Biochemist: The target is an antibiotic biosynthesis monooxygenase from Desulfobacterales: MVGLELRILLEKEKRKEFLQAFDLLSKPQDKNDACVQKTLYENVGEDGRFIWVERWKDLKALKNYLISDHYRSLLGVIEVLGELEDMQLVEFKASFDH

The starting antibody Fv, heavy chain (HC) and light chain (LC) each numbered sequentially, is: VH: EVQLVESGGGLVQPGGSLRLSCAASGFDLGGFIVHWVRQAPGKGLEWVARIIYQGNSPRYADSVKGRFTISADTSKNTAYLQMNSLRAEDTAVYYCSRYLNINNKISDVWGQGTLVTVSS VL: DIQMTQSPSSLSASVGDRVTITCRASQDINTKVAWYQQKPGKAPKLLIYSTSTLQSGVPSRFSGSRSGTDFTLTISSLQPEDFATYYCQQSRFTAWTFGQGTKVEIK

In silico complex, binder last:
Amino acid sequence: MVGLELRILLEKEKRKEFLQAFDLLSKPQDKNDACVQKTLYENVGEDGRFIWVERWKDLKALKNYLISDHYRSLLGVIEVLGELEDMQLVEFKASFDH
Amino acid sequence: EVQLVESGGGLVQPGGSLRLSCAASGFDLGGFIVHWVRQAPGKGLEWVARIIYQGNSPRYADSVKGRFTISADTSKNTAYLQMNSLRAEDTAVYYCSRYLNINNKISDVWGQGTLVTVSS
Amino acid sequence: DIQMTQSPSSLSASVGDRVTITCRASQDINTKVAWYQQKPGKAPKLLIYSTSTLQSGVPSRFSGSRSGTDFTLTISSLQPEDFATYYCQQSRFTAWTFGQGTKVEIK
């Protein structure tokens, strides 16, 4: 299992629009069963800062996503409403039995 | 090996154009962020531009806005810096860089640089 | 734009000396400061990110700290391979800003 974390700085007064975009982009419409979870975190201490988190089954699935139209749409939303400040990949260990 | 290789530098007259290339090997540039940073001879580092590779989301330093265009070619795993209306102050070594956090450790990849000289 | 004011512009030191380089940000940038080392003819090498986190493979004699908008790179015991130019860099905002550099020379 692998994770993608996007650190986002929104333009002033774009919070409501961004939350609406997250709701739309996190809907399970084009169910890619390789994407396990999408979660949005807001930094309470720093106005306008968010972390968009996705969990994927494996690195191959994540790499295919990073070149996909779905990911391009997400980046387009971020560009319109703010900017991408940082990107982080997280590799999770297998279960204890591994 | 993860590598970035810049190319396309050279001597050009003021008002001329050059296109720099940043070719990646050992990894896909994917949706990652690619930066261009330049260094004039004997001077410090200056950020120039960045693009989110797949998303075509460019940002530029004020000193190059309107003259430089950063772009990507997904079929060649390569990012580009198109430099138009070149000026003497654009003379520098141009580096490309990919900065990525993996498990709270930074994977910082820089190319070797390519020299651009703008002179009569 | 964020200005990063780095000092000193150069210093001379002997092997074994403690060296301190400072960088002041023109506004709050939280902990979003990196430090780079550059040797002549080479690309910059990341030493420290997020103010105080050592990059993998960087010797423990390098350290970073913060007080408000003042950031410090410290080399606790200067070694012959540490003679280089050092740059601070802010990454709080997309338009990265570098300090003007500090050249560390052998005395």

Structural biologist: Every structure and binding outcome here is a computer prediction, not a measurement.

Biochemist: What do G30S and G31S do in HC CDR1?

Structural biologist: They give a predicted loss. Both glycines graze the target's helix at Leu66, and the variant has no reliable pose. There may be little room for side chains here.

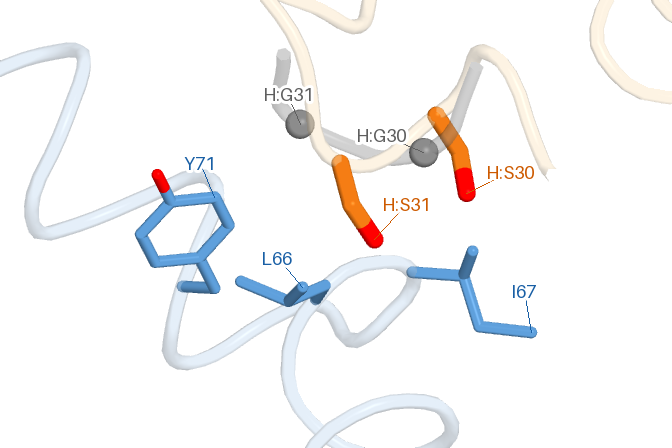
HC G30S and G31S overlaid on the earlier pose near target Leu66, Ile67 and Tyr71, with old side chains gray, new ones orange and target residues blue. Throughout, dashed lines are the polar contacts of just the one model drawn; some don't hold up in repeat predictions, and the text doesn't count them.

Biochemist: How about HC R50N, I52S and I102F?

Structural biologist: Predicted affinity falls, and the placement becomes uncertain. HC Ile52 rests on target Leu75 and Leu84, whereas the other two positions scarcely make contact. A small polar serine probably suits those leucines poorly.

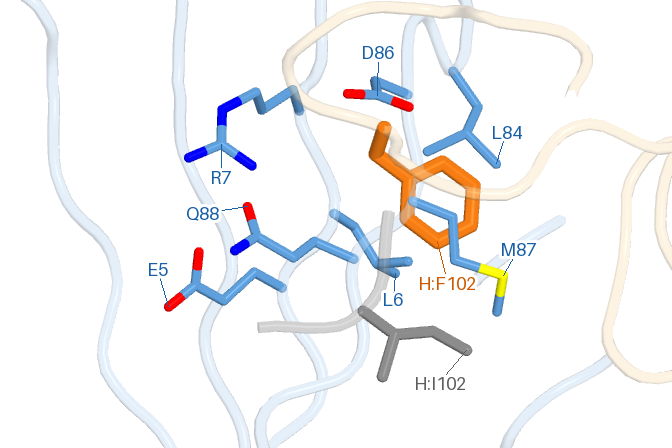
HC I102F overlaid on the earlier pose near target Arg7, Asp86, Met87 and Gln88.

Biochemist: And HC R59I with LC F93L?

Structural biologist: The pair is predicted to be tolerated, with no advantage. HC Arg59's salt bridge to target Glu79 goes, as does LC Phe93's packing on target Leu9, while HC Asn103 picks up target Val90. Neither lost contact looks essential at this stage.

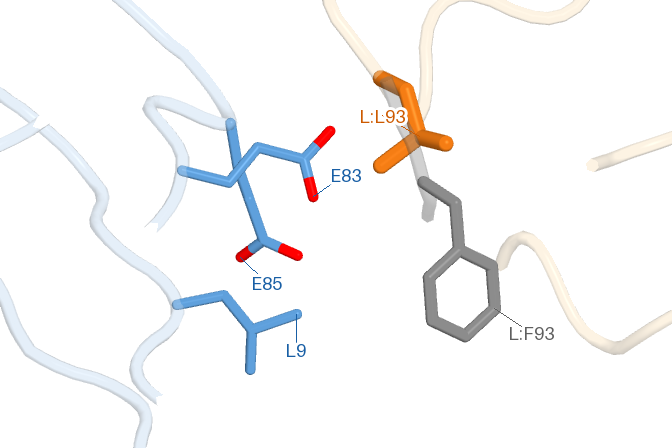
LC F93L with target Leu9, Glu83 and Glu85.

Biochemist: What about L100S and N103Y in HC CDR3?

Structural biologist: That variant is predicted to bind worse and finds no convincing pose. HC Leu100 packs against target Leu89, and HC Asn103 hydrogen-bonds to the backbone of target Leu89 and Glu91. Lost hydrophobic cover or added bulk could unsettle the loop.

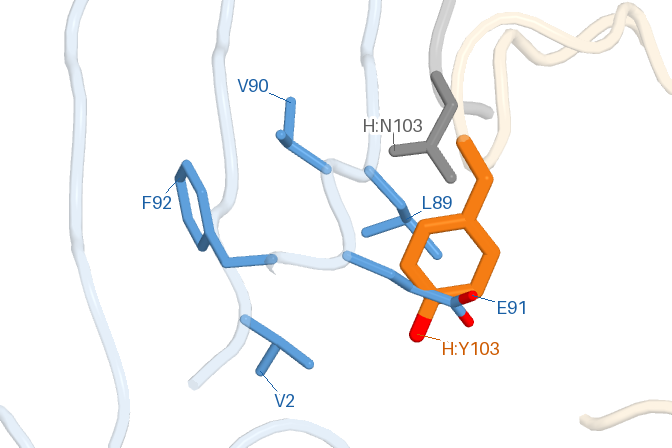
HC N103Y overlaid on the earlier pose near target Leu89, Val90 and Glu91.

Biochemist: Suppose HC R59Y joins LC R92W and F93K?

Structural biologist: The combination is predicted to be damaging. It removes the arginines that pair with target Glu79 and Glu46, and the ring on target Leu9. Without a dependable pose, the cause stays open.

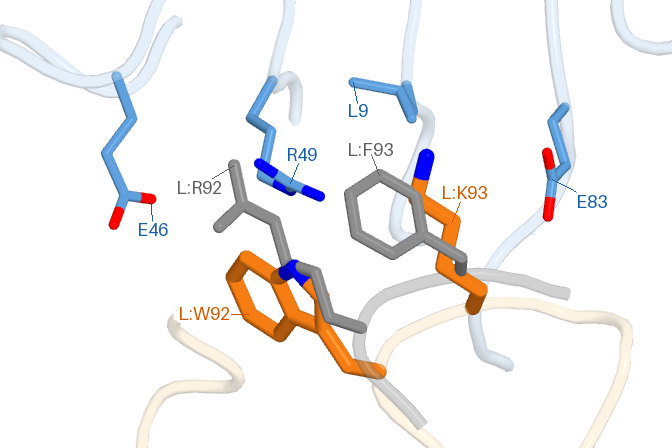
LC R92W and F93K with target Leu9, Glu46, Arg49 and Glu83.

Biochemist: And HC R59Y with LC N30H instead?

Structural biologist: It is a predicted loss, again with uncertain placement. LC Asn30 has no stable contact to lose. Isoleucine was accommodated at HC 59 without the salt bridge, so tyrosine's bulk may be the problem, though it never appears alone.

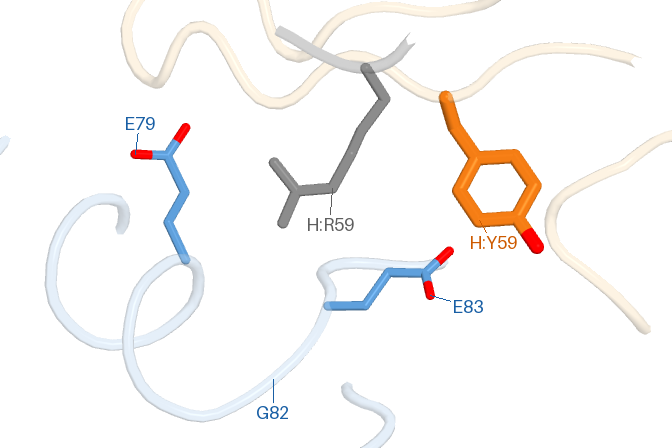
HC R59Y with target Glu79, Gly82 and Glu83.

Biochemist: What happens with HC N101R plus LC R92Y and F93R?

Structural biologist: Predicted affinity rises sharply, making this the incumbent. HC Arg101 keeps asparagine's contacts with target Gln88 and Leu89, adding a salt bridge to Asp86 and a backbone hydrogen bond to Met87, despite the target's nearby Arg7. LC Tyr92 gives up the bridge to target Glu46 but packs on Arg49 without charge repulsion. LC Arg93 still lies against target Leu9, and HC Gly31 gains a backbone hydrogen bond to target Tyr71. Better charge matching is plausible, but the three changes share the credit.

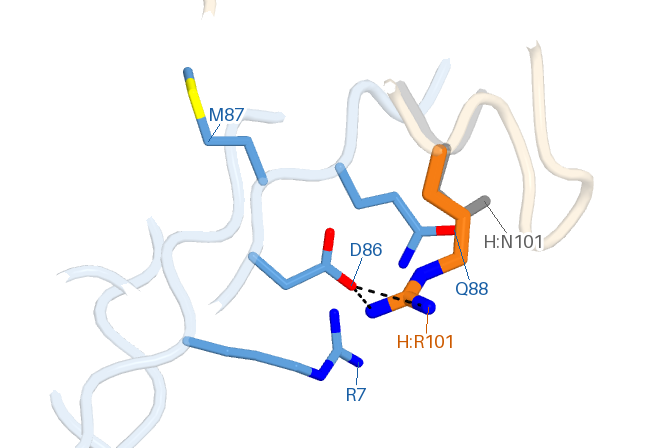
HC N101R with target Arg7, Asp86, Met87 and Gln88.

Biochemist: From there, HC S57K and N103H?

Structural biologist: They bring a large predicted loss. HC Lys57 packs on target Glu79 as serine does, forming no salt bridge. HC His103 loses the hydrogen bonds to the backbone of target Leu89 and Glu91, and contacts with target Leu66, Tyr71 and Leu75 also vanish. The loop may need compact asparagine to lie along the strand.

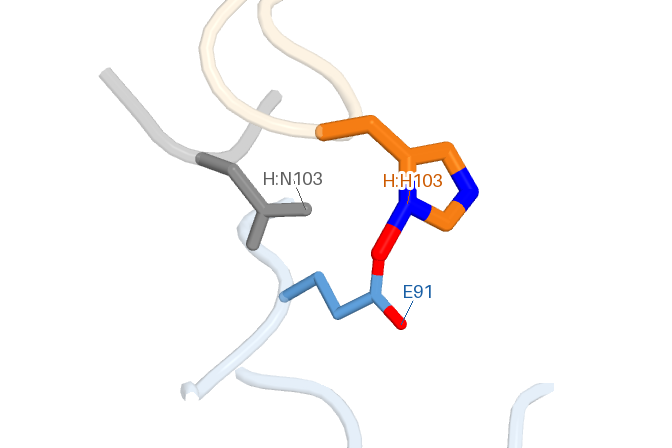
HC N103H beside target Glu91, with the old binder overlaid on the new pose.

Biochemist: What of HC G31R and R101H with LC T94R?

Structural biologist: This is predicted to bind far worse, with no trustworthy pose. Histidine is shorter than arginine and mostly uncharged, a poor partner for target Asp86. The new arginines may also crowd the spots where HC Gly31 and LC Thr94 hydrogen-bond to target Tyr71 and Glu83.

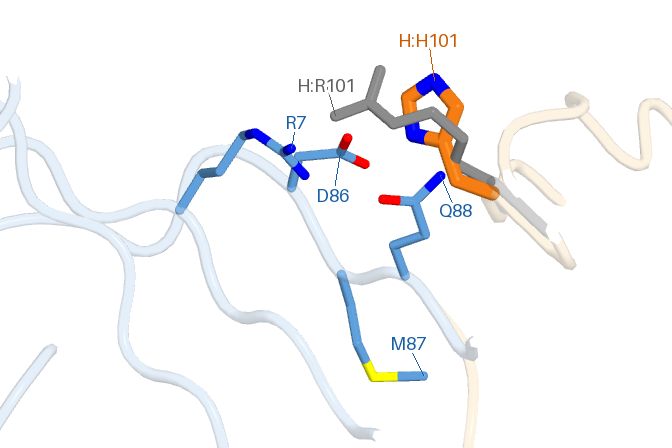
HC R101H with target Arg7, Asp86, Met87 and Gln88.

Biochemist: And HC R101L with N104M?

Structural biologist: Predicted affinity drops steeply, and no clear pose emerges. Leucine cannot form a salt bridge with target Asp86, and methionine lacks the amide suited to hydrogen-bonding with target Gln88. This stretch seems to prefer polar partners.

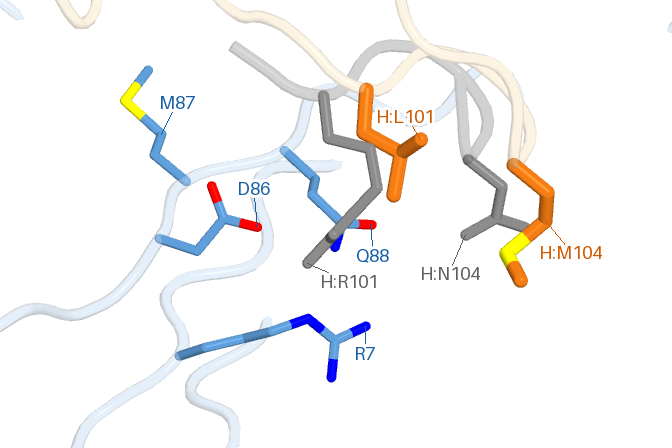
HC R101L and N104M with target Arg7, Asp86, Met87 and Gln88.

Biochemist: How do HC G55A and LC T94A fare?

Structural biologist: They give a predicted gain and join the incumbent. HC Ala55 reaches target Leu75, where glycine makes no lasting contact. LC Ala94 trades threonine's side-chain hydrogen bond to target Glu83 for packing, keeping the backbone bond. LC Tyr92 adds a backbone hydrogen bond to target Arg49. Either methyl group could be improving the fit.

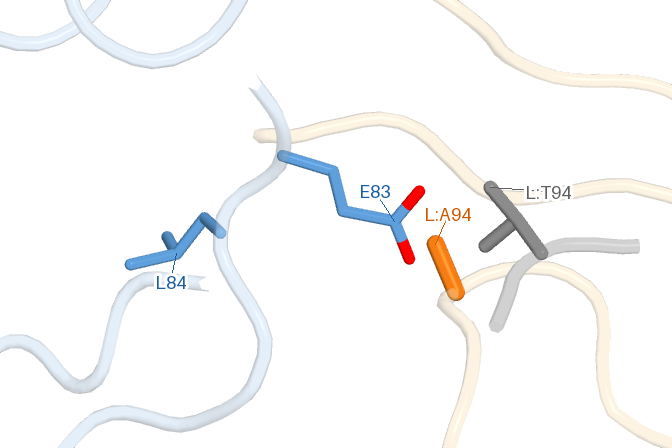
LC T94A with target Glu83 and Leu84.

Biochemist: What does LC A94G do alone?

Structural biologist: It is predicted to be very damaging. The backbone bond to target Glu83 survives, but the packing goes. HC Ile33 also leaves target Leu84 and Met87, and HC Arg50 loses its hydrogen bond to that leucine's backbone. A small side chain, whether alanine or threonine, probably steadies the loop and its neighbors better than flexible glycine.

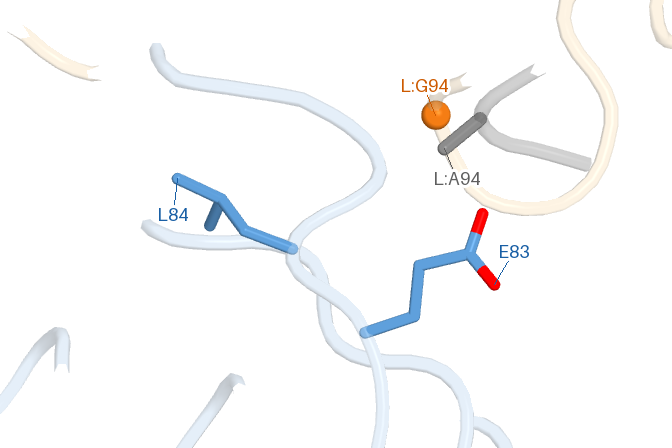
LC A94G with target Glu83 and Leu84.

Biochemist: What about HC I52F with LC R93E?

Structural biologist: The result is a heavy predicted loss. HC Ile52 touches target Leu75, Glu79 and Leu84, but phenylalanine keeps only Leu84. In the incumbent, LC Arg93 packs on target Leu9 and forms a salt bridge with Glu83; glutamate does neither. Poor shape and charge repulsion may both contribute.

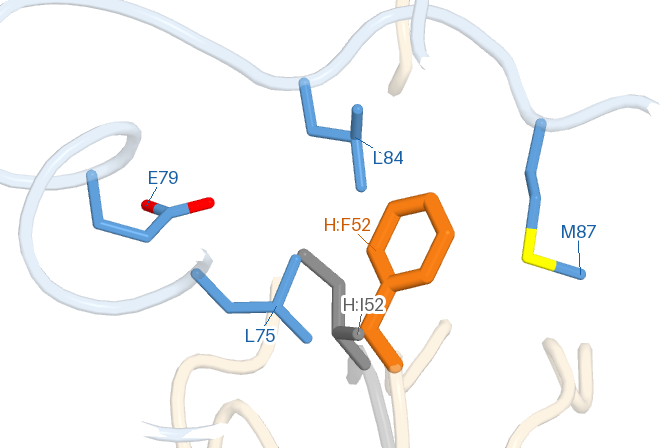
HC I52F with target Leu75, Glu79, Leu84 and Met87.

Biochemist: And HC R50V with I52P?

Structural biologist: That variant is predicted to bind much worse and cannot be placed reliably. Valine cannot reproduce HC Arg50's salt bridge to target Glu79 or its hydrogen bond to the Leu84 backbone. Proline replaces the isoleucine covering the target's leucines and may distort CDR2.

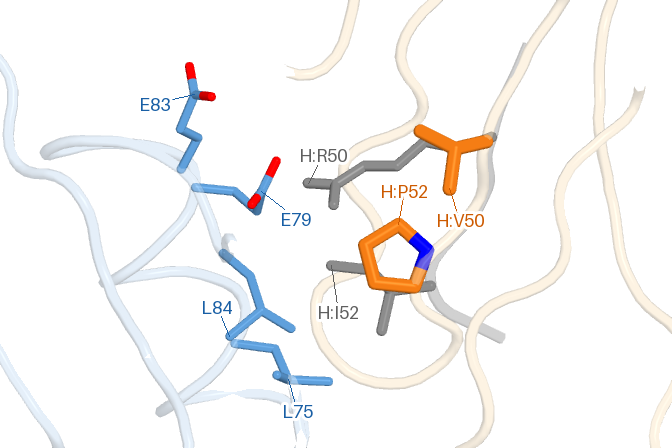
HC R50V and I52P overlaid on the earlier pose near target Leu75, Glu79, Glu83 and Leu84.

Biochemist: How does K32R fare in LC CDR1?

Structural biologist: It is predicted to be advantageous and enters the incumbent. Lysine bridges only to target Glu85, whereas arginine bridges to both Glu85 and Glu46 and packs on Arg49. Its broad guanidinium group apparently gains enough from two acids to offset that neighboring positive charge. HC Gln54 also picks up target Arg72.

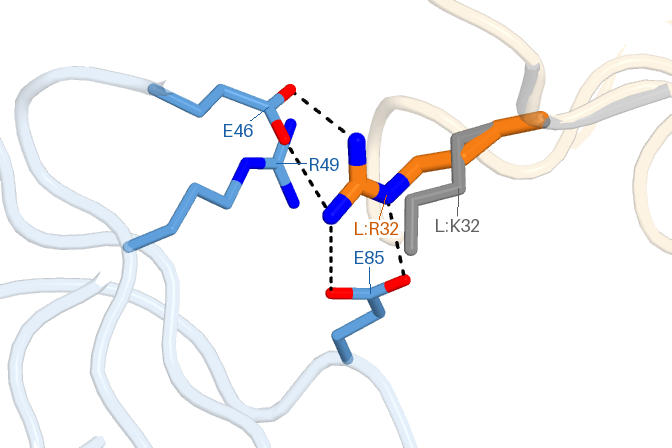
LC K32R with target Glu46, Arg49 and Glu85.

Biochemist: What about HC S57N, R59L and R101L?

Structural biologist: Predicted affinity falls a long way. HC Asn57 loses serine's hydrogen bond to target Glu79, and HC Leu59 loses arginine's contacts with target Glu79, Gly82 and Glu83. HC Leu101 keeps target Gln88 and Leu89 but gives up Asp86 and Met87. Stripping several partners from an acidic surface likely explains the loss.

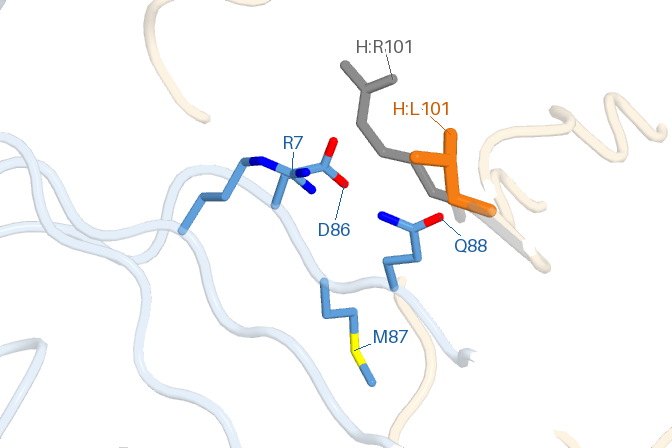
HC R101L with target Arg7, Asp86, Met87 and Gln88.

Biochemist: Which design comes out best?

Structural biologist: The one carrying HC G55A and N101R with LC K32R, R92Y, F93R and T94A. It has a confidently modelled interface and is predicted to bind far better than the start: VH: EVQLVESGGGLVQPGGSLRLSCAASGFDLGGFIVHWVRQAPGKGLEWVARIIYQANSPRYADSVKGRFTISADTSKNTAYLQMNSLRAEDTAVYYCSRYLRINNKISDVWGQGTLVTVSS VL: DIQMTQSPSSLSASVGDRVTITCRASQDINTRVAWYQQKPGKAPKLLIYSTSTLQSGVPSRFSGSRSGTDFTLTISSLQPEDFATYYCQQSYRAAWTFGQGTKVEIK

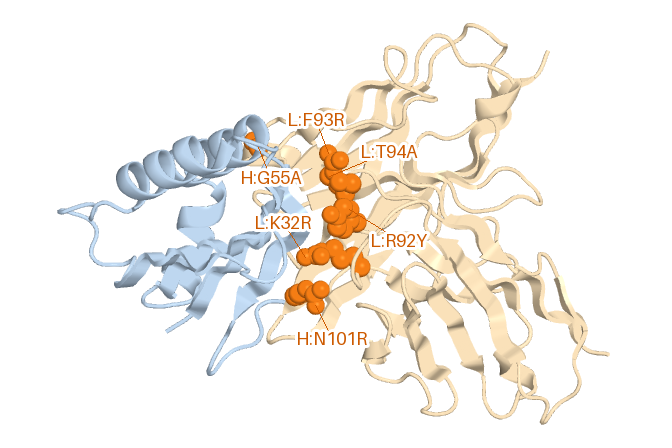
The final complex, target pale blue and binder pale orange, with side chains that differ from the start as orange spheres.

Biochemist: So what does this target want?

Structural biologist: The predictions favor arginines facing its acids: HC 101 at Asp86, HC 50 and 59 at Glu79, LC 32 at Glu46 and Glu85, and LC 93 at Glu83. Only LC 32's benefit is isolated. They also favor neutral tyrosine at LC 92 against target Arg49.

Along the target's strand from Met87 to Glu91, they favor backbone pairing by HC CDR3, with asparagines at HC 103 and 104. Its hydrophobic Leu66, Leu75, Leu84, Met87 and Leu89 suit HC Phe32, Ile33, Ile52, Ala55 and Leu100, with glycine kept at HC 31 and alanine at LC 94.

The clearest thing to avoid is glycine at LC 94. From combined changes, the predictions also disfavor replacing HC Ile52 or Arg101, rings at HC 103, and an acid at LC 93.